Engineer: The target is a STAS/SEC14 domain-containing protein from Desulfosarcina. Its site is a largely helical surface with a neighboring strand and loop, and the binder is a nanobody.

The target sequence is: MPIQRHTDQAKRLTILTATGEVLVDEIVEVVSAFKDDLPALNILWDFRKAYLTESFESEFTRGIAKLAKTSVGLRRDGKTAYVASSDLVFGMCRMFTTQLGLEGALHSTMVFREMDEALKWLCD

The starting nanobody is: QVQLVETGGGLVQAGGSLRLSCAASGSTFSIIQMGWFRQAPGKEREFVATISSLGGSTYYADSVKGRFTISRDNGKNMVYLQMHSLKPEDTAIYYCAALDVSRDYAESYFDYWGQGTQVTVSS

Computed backbone of the complex, before any changes:
Amino acid sequence: MPIQRHTDQAKRLTILTATGEVLVDEIVEVVSAFKDDLPALNILWDFRKAYLTESFESEFTRGIAKLAKTSVGLRRDGKTAYVASSDLVFGMCRMFTTQLGLEGALHSTMVFREMDEALKWLCD
Amino acid sequence: QVQLVETGGGLVQAGGSLRLSCAASGSTFSIIQMGWFRQAPGKEREFVATISSLGGSTYYADSVKGRFTISRDNGKNMVYLQMHSLKPEDTAIYYCAALDVSRDYAESYFDYWGQGTQVTVSS
């Protein structure tokens, strides 16, 4: 399922919305495009209507390696939030972002269950 | 509400092997990832290996690939680090860490940490 990208310039926020099954390659494709079409200062991944299957899990290691390579040198002062309501998607977001952080790929990142808490944090 | 206790550290000669164990107790059913970190005197704590509860995916720091193996016994809430071909550079305090899904929100780092176990590799 394609991930939808929308930027609110007034809020300096790029929102990436996933609906239905999320594939690792869809995430990699979106992030790989950042060098050619820069996101806003702050980024929000909205996974509230997304689900993951064993196909995502089986590609997890490859996805981490690709994203770490793609994200090298993209350290910024901005914030990245992930919003996921289900335990499965929330847990996958936490593992994914934690491992990316260990590879040096992420900065100022949090995972939330509620959209309004994520937006509040992003506007701080 | 989660305790992590490392065991298995000790003194070993270069080229030797050692197996570290981490026992998790308390409210452990929501732990989704565990890992090993190490800290040598005067250095920052560094990532060694992680293992997820979902599919058993493993990750290793470049400095330990091919020499160390992380594994998990889900029935006993145990995580292991099997170390082979040990070098003096592997000398450090080794810490177990765990990631918990029960949080309402969290930064991208581990929630619980053990007190560590010393590994010393002599030349």

Analyst: Every structure and binding verdict here comes from computation, not experiment. Numbering runs sequentially along each chain rather than following an antibody scheme. Each variant is compared with the parent sequence, meaning the best design so far.

Engineer: What happens with G56->D in CDR2 and L99->W in CDR3?

Analyst: The variant is predicted to bind much more weakly. Binder G56 grazes target E57, while binder L99 rests against target R94 and M95. No reliable pose emerges after the swaps. Aspartate may repel the nearby glutamate, or tryptophan may crowd the helix.

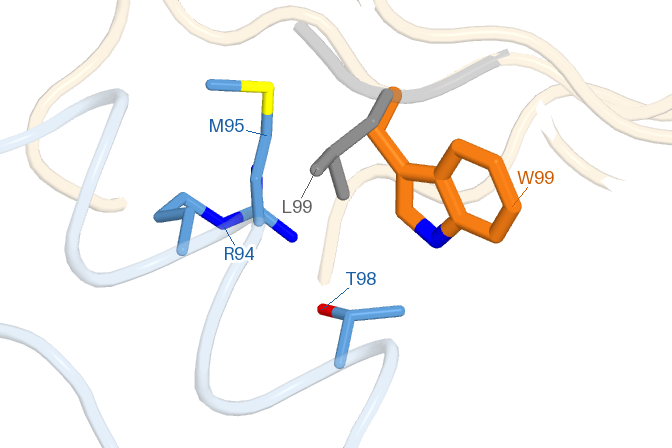
L99->W is overlaid on the parent pose, with the old side chain gray, the new one orange, and target R94, M95 and T98 blue. In every panel, a dashed line is a polar contact in that particular model; the text follows the consensus of the predictions, so the two can differ.

Engineer: How about Y59->N, E107->L and F110->V?

Analyst: Predicted binding is far weaker, and the pose is uncertain. In the parent, CDR2's Y59 lies against target F60, T61, I64 and Q99. In CDR3, E107 meets target R94 and M110, and F110 covers target T98. Replacing both aromatic rings with smaller groups plausibly sacrifices packing.

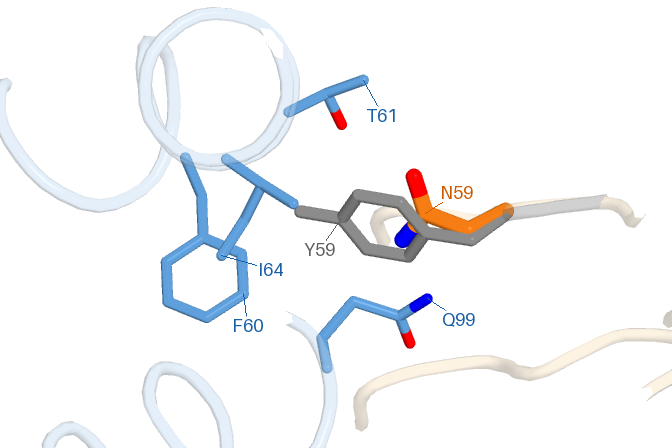
Y59->N is overlaid on the parent pose beside target F60, T61, I64 and Q99.

Engineer: And L99->A with A106->V?

Analyst: This pair is predicted to bind more weakly, with no dependable pose. Binder A106 sits against target R94 and pairs its backbone with target V111. A branched valine might disturb that close approach, while alanine at binder position 99 offers the helix less surface.

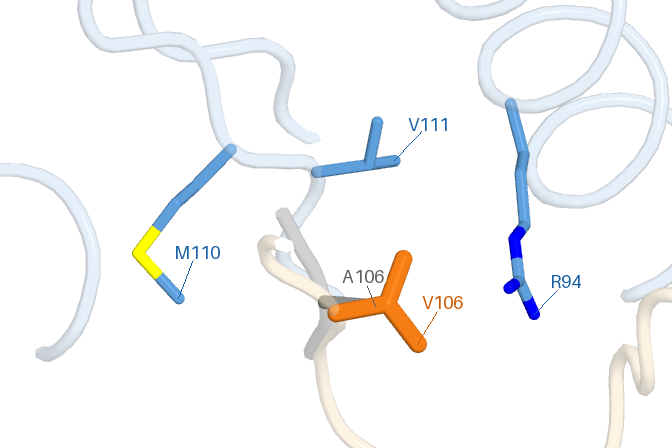
A106->V is shown with target R94, M110 and V111.

Engineer: What do D100->Y and V101->W do in CDR3?

Analyst: Predicted binding is essentially unchanged, so the parent sequence stays. Binder position 100 keeps its hydrogen bond to target R94, which uses the backbone and so needs no particular side chain. The tryptophan contacts target G91 where valine met target F90, apparently an even trade.

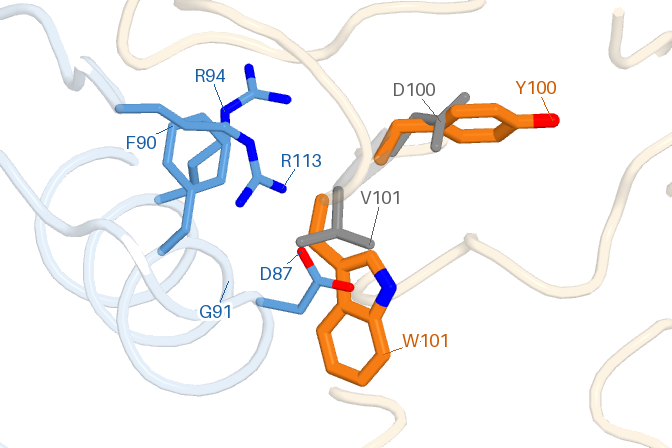
V101->W and D100->Y appear with target D87, F90, G91, R94 and R113.

Engineer: What about Y59->K and D111->S?

Analyst: The variant is expected to bind much more weakly and cannot be placed reliably. Binder D111 forms a salt bridge with target R94, which neutral serine cannot reproduce, and lysine lacks tyrosine's flat packing face. Either loss could be responsible.

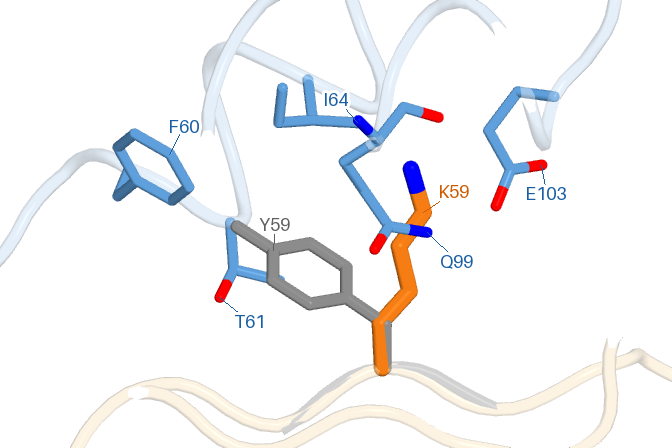
Y59->K is overlaid on the parent pose near target F60, T61, I64, Q99 and E103.

Engineer: How do I32->P, L99->M and Y109->F fare?

Analyst: They weaken predicted binding and leave the pose unresolved. CDR1's I32 touches target G91 and M95, and proline could reshape that loop. Methionine may alter the neighboring packing. Binder Y109 bonds to target R94 through its backbone, which phenylalanine could in principle still do.

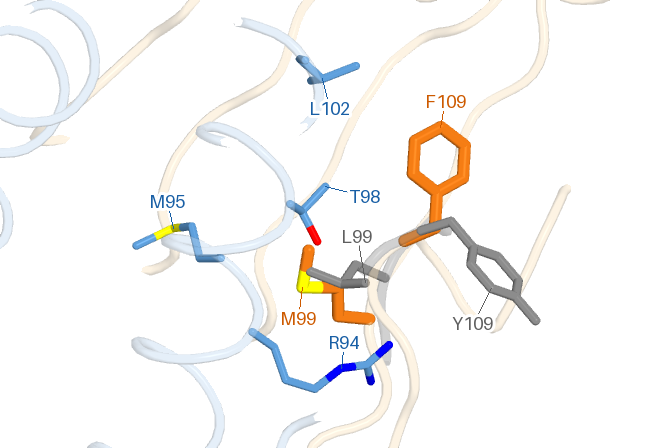
L99->M and Y109->F are drawn with target R94, M95, T98 and L102.

Engineer: And I32->F with D100->E?

Analyst: That variant is predicted to bind far more weakly, again without a trustworthy pose. Phenylalanine may be too bulky where isoleucine meets target G91 and M95. Glutamate preserves the charge at binder position 100, but its effect cannot be separated.

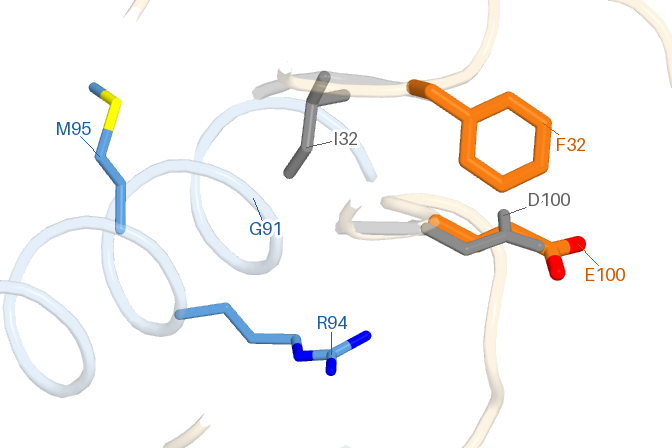
I32->F and D100->E appear beside target G91, R94 and M95.

Engineer: What follows from L54->I in CDR2 and D100->G?

Analyst: The variant is predicted to bind more tightly and becomes the parent sequence. Binder I54 only brushes target M92 and M95, where leucine packed, and G100 retains the backbone bond to target R94. Elsewhere, binder S57 gains hydrogen bonds to target E57, and binder Q33 bonds to target Q99, though binder Y59 loses its bond to the backbone of target T61. The swaps may let the loops settle differently, but neither earns credit alone.

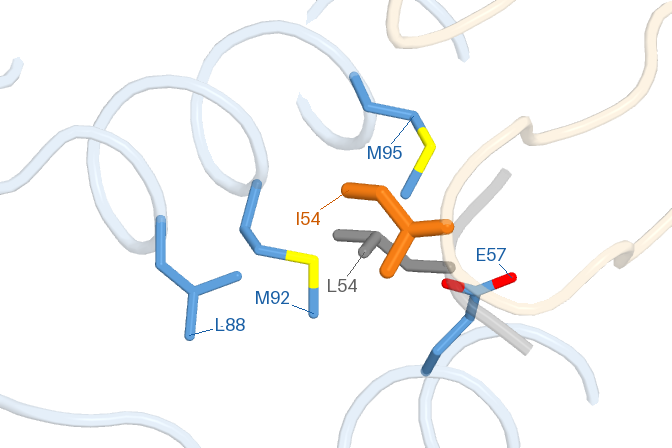
L54->I is shown with target E57, L88, M92 and M95.

Engineer: How about G55->S, L99->R and V101->A?

Analyst: Modelled binding is much weaker, with no settled pose. Binder G55 makes a backbone bond to target E57, and serine could strain that turn. Arginine at binder position 99 puts positive charge near target R94, while alanine trims the side chain covering target F90 and G91.

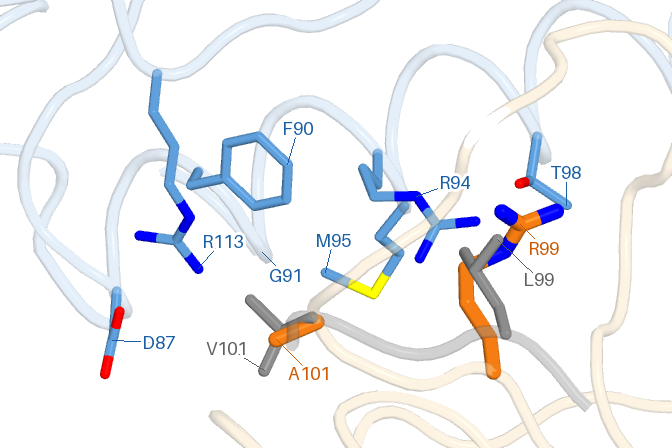
L99->R and V101->A appear with target residues including F90, G91, R94 and M95.

Engineer: What about S53->W, V101->L and S108->N?

Analyst: Together they are predicted to bind more tightly, and all carry forward. Binder W53 makes no persistent target contact. Binder L101 reaches target D87 in place of F90 and G91. Binder N108 lies against target T97, T98 and T109, though serine's hydrogen bonds are absent here. The longer side chains may fit better, but the contacts do not clearly explain the gain.

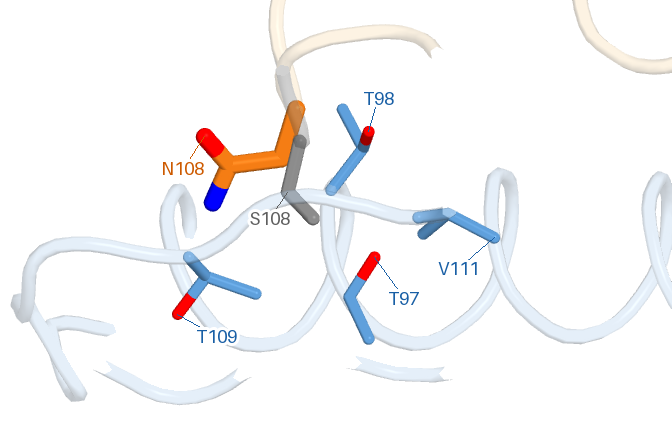
S108->N is drawn with target T97, T98, T109 and V111.

Engineer: And I54->F, G100->L and D104->Y?

Analyst: This variant is predicted to bind more weakly. Phenylalanine adds packing against target E57, L88, M92 and M95, but binder G56 and S57 lose their hydrogen bonds to target E57. Binder Y104 loses the backbone pairing with target R113, while L100 keeps its bond to target R94. Extra hydrophobic contact seems not to repay the lost polar bonds.

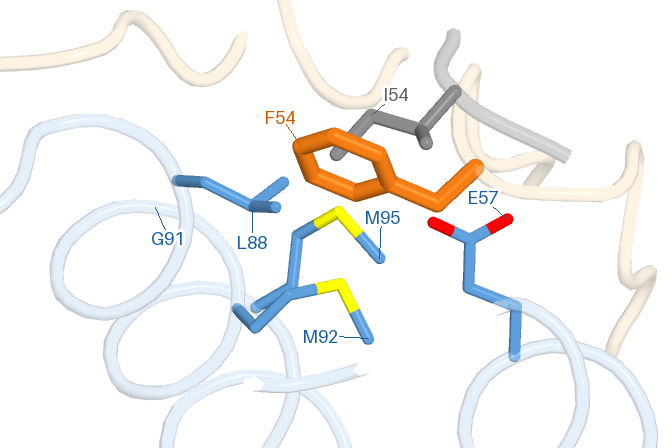
I54->F is shown among target E57, L88, G91, M92 and M95.

Engineer: What do N108->G and D111->Y give?

Analyst: Much weaker predicted binding, and no credible pose. Glycine removes the side chain resting on target T97, T98 and T109. Tyrosine removes the charge paired with target R94, echoing the earlier serine swap, although neither variant isolates that salt bridge.

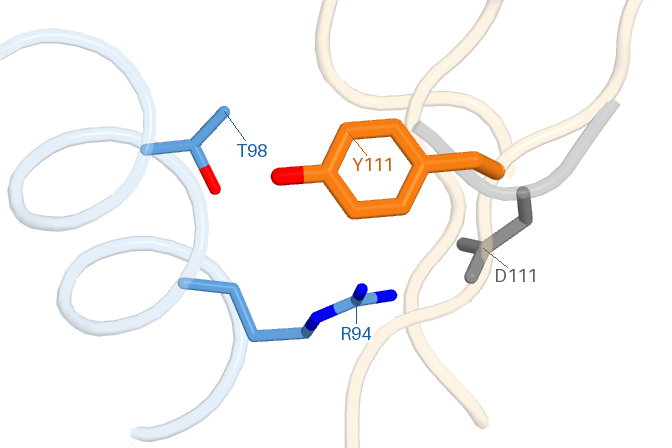
D111->Y is overlaid on the parent pose beside target R94 and T98.

Engineer: How do D104->N and E107->G fare?

Analyst: The pair is predicted to bind more tightly, making this the new parent sequence. Binder N104 preserves the backbone pairing with target R113. Binder G107 only skims target R94 and M110, which glutamate engaged, and binder L99 shifts from target M95 to T98. Binder R103 also approaches the like-charged target R94, so the contacts offer no obvious explanation. Glycine's flexibility or the reduced negative charge may help.

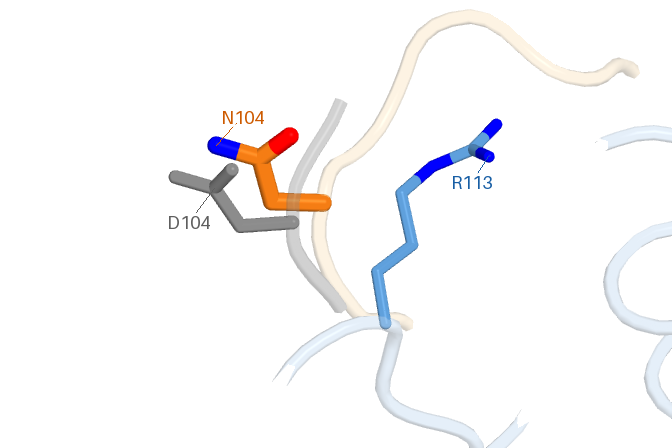
D104->N is shown beside target R113.

Engineer: What about S52->L with L101->V?

Analyst: Computed binding is weaker. Binder L52 gives up serine's hydrogen bond to target E57 and nestles against target F60, M95 and Q99, while binder T50 loses its bond to target Q99. Framework F37 also loses contact with target L102. Valine regains target F90, yet the added packing apparently falls short.

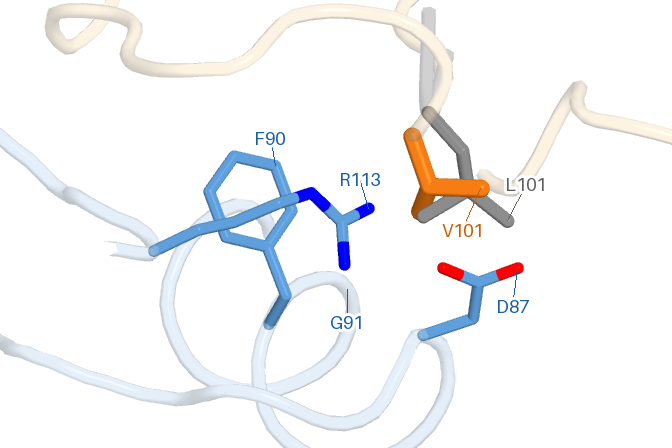
L101->V appears with target D87, F90, G91 and R113.

Engineer: And G100->D with G107->R?

Analyst: The variant is expected to bind more weakly. Both new residues make backbone bonds to target R94, and arginine leans on target M110, but binder L99 and N108 lose their packing against target T98. The glycines may permit a loop shape that larger residues disfavor.

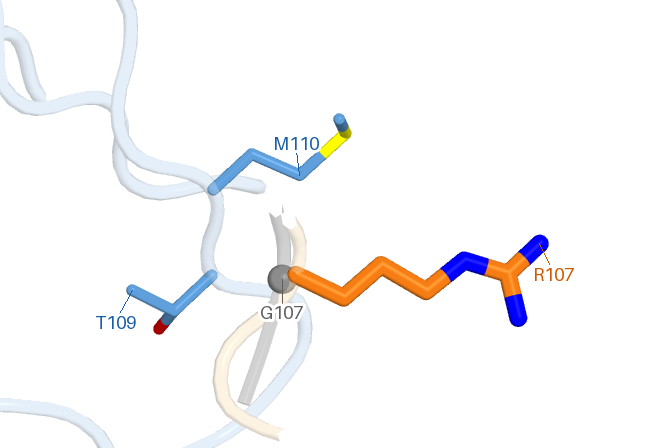
G107->R is drawn beside target T109 and M110.

Engineer: What comes of I32->N, Y59->R and G107->A?

Analyst: That combination is predicted to bind much more weakly. Binder R59 gains a salt bridge to target E103 but abandons target F60 and T61, and binder Q33 and T50 lose their bonds to target Q99. Binder N32 still touches target G91, and A107 meets target T109. The new charge pair seems a poor substitute for the ring.

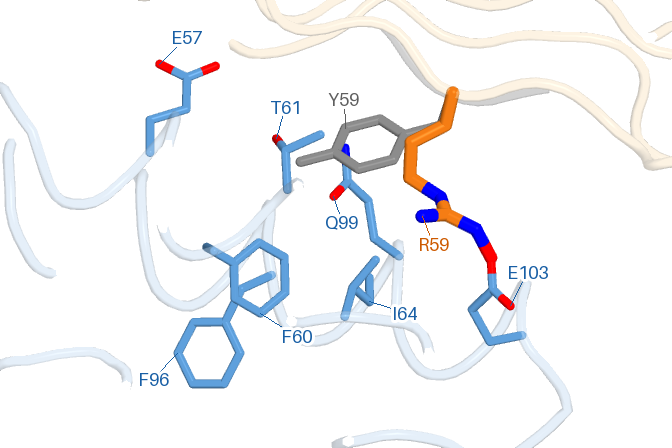
Y59->R appears with target residues including F60, T61, I64, Q99 and E103.

Engineer: What happens with S52->L, R103->M and Y109->E?

Analyst: Predicted binding stays about level, and the swaps are not kept. CDR2 again loses hydrogen bonds while the leucine rests against target F60, M95 and Q99. Binder M103 removes the like charge near target R94 and contacts target F90, possibly offsetting a cost from leucine. Binder E109 keeps the backbone bond to target R94.

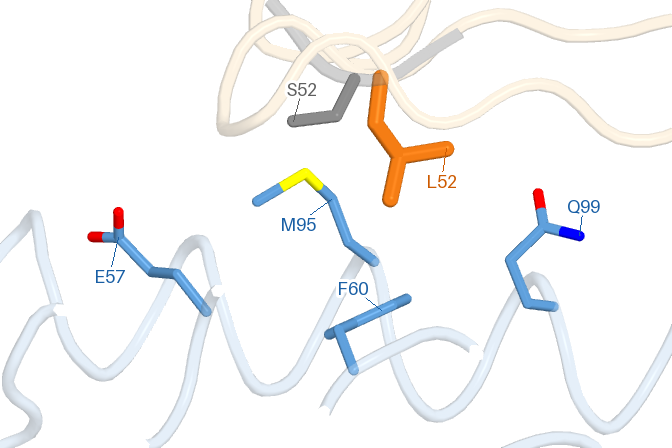
S52->L is shown with target E57, F60, M95 and Q99.

Engineer: How about I32->L and Y59->S?

Analyst: Predicted binding is far weaker. Binder L32 adds contact with target M95, but binder S59 offers just a hydrogen bond to target Q99 in place of tyrosine's broad packing. Every variant replacing that tyrosine fares badly, which suggests it matters, though it is never swapped alone.

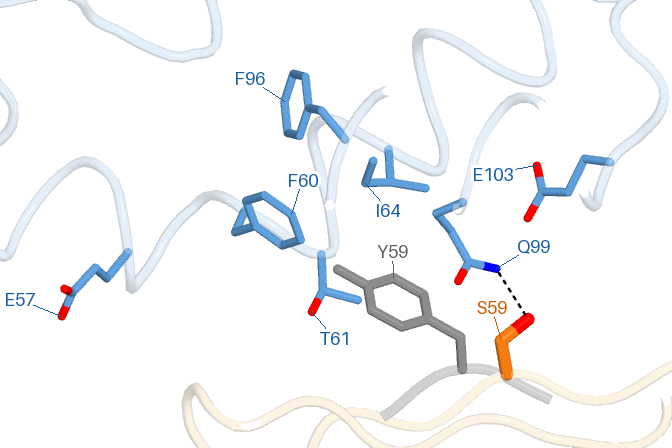
Y59->S is drawn with target residues including F60, T61, I64 and Q99.

Engineer: Which design is best overall?

Analyst: The one carrying S53->W, L54->I, D100->G, V101->L, D104->N, E107->G and S108->N. It is predicted to bind much more tightly than the start, with a confidently modelled interface.

Its sequence is: QVQLVETGGGLVQAGGSLRLSCAASGSTFSIIQMGWFRQAPGKEREFVATISWIGGSTYYADSVKGRFTISRDNGKNMVYLQMHSLKPEDTAIYYCAALGLSRNYAGNYFDYWGQGTQVTVSS

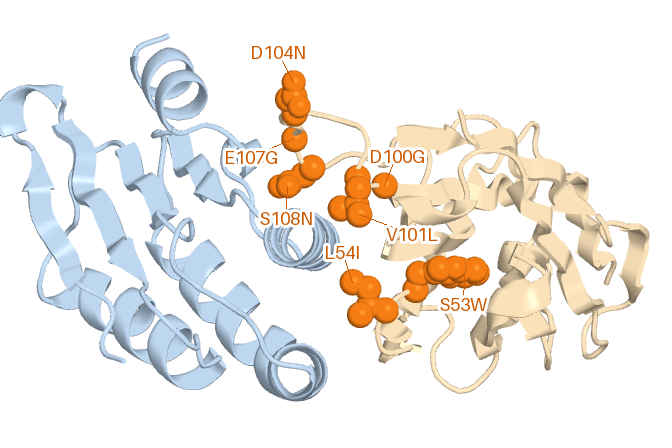
The whole complex shows the target in pale blue and the binder in pale orange, with side chains changed from the start as orange spheres.

Engineer: What does this target want from a binder?

Analyst: The predictions favor tyrosine at binder position 59 against target F60, T61, I64 and Q99, with small or polar neighbors bonding to target E57 and Q99. Around target R94, they favor an acidic D111, a medium hydrophobic L99 and a small A106 in the binder, with I32 beside target G91. CDR3 does best with glycines at 100 and 107, L101 and N108 for packing, and backbone pairing to target V111 and R113.

Since the swaps come in groups, these preferences are inferences. The predictions argue against removing binder Y59's ring or D111's charge, putting bulk or positive charge at binder position 99, and buying hydrophobic contact at the cost of CDR2's hydrogen bonds.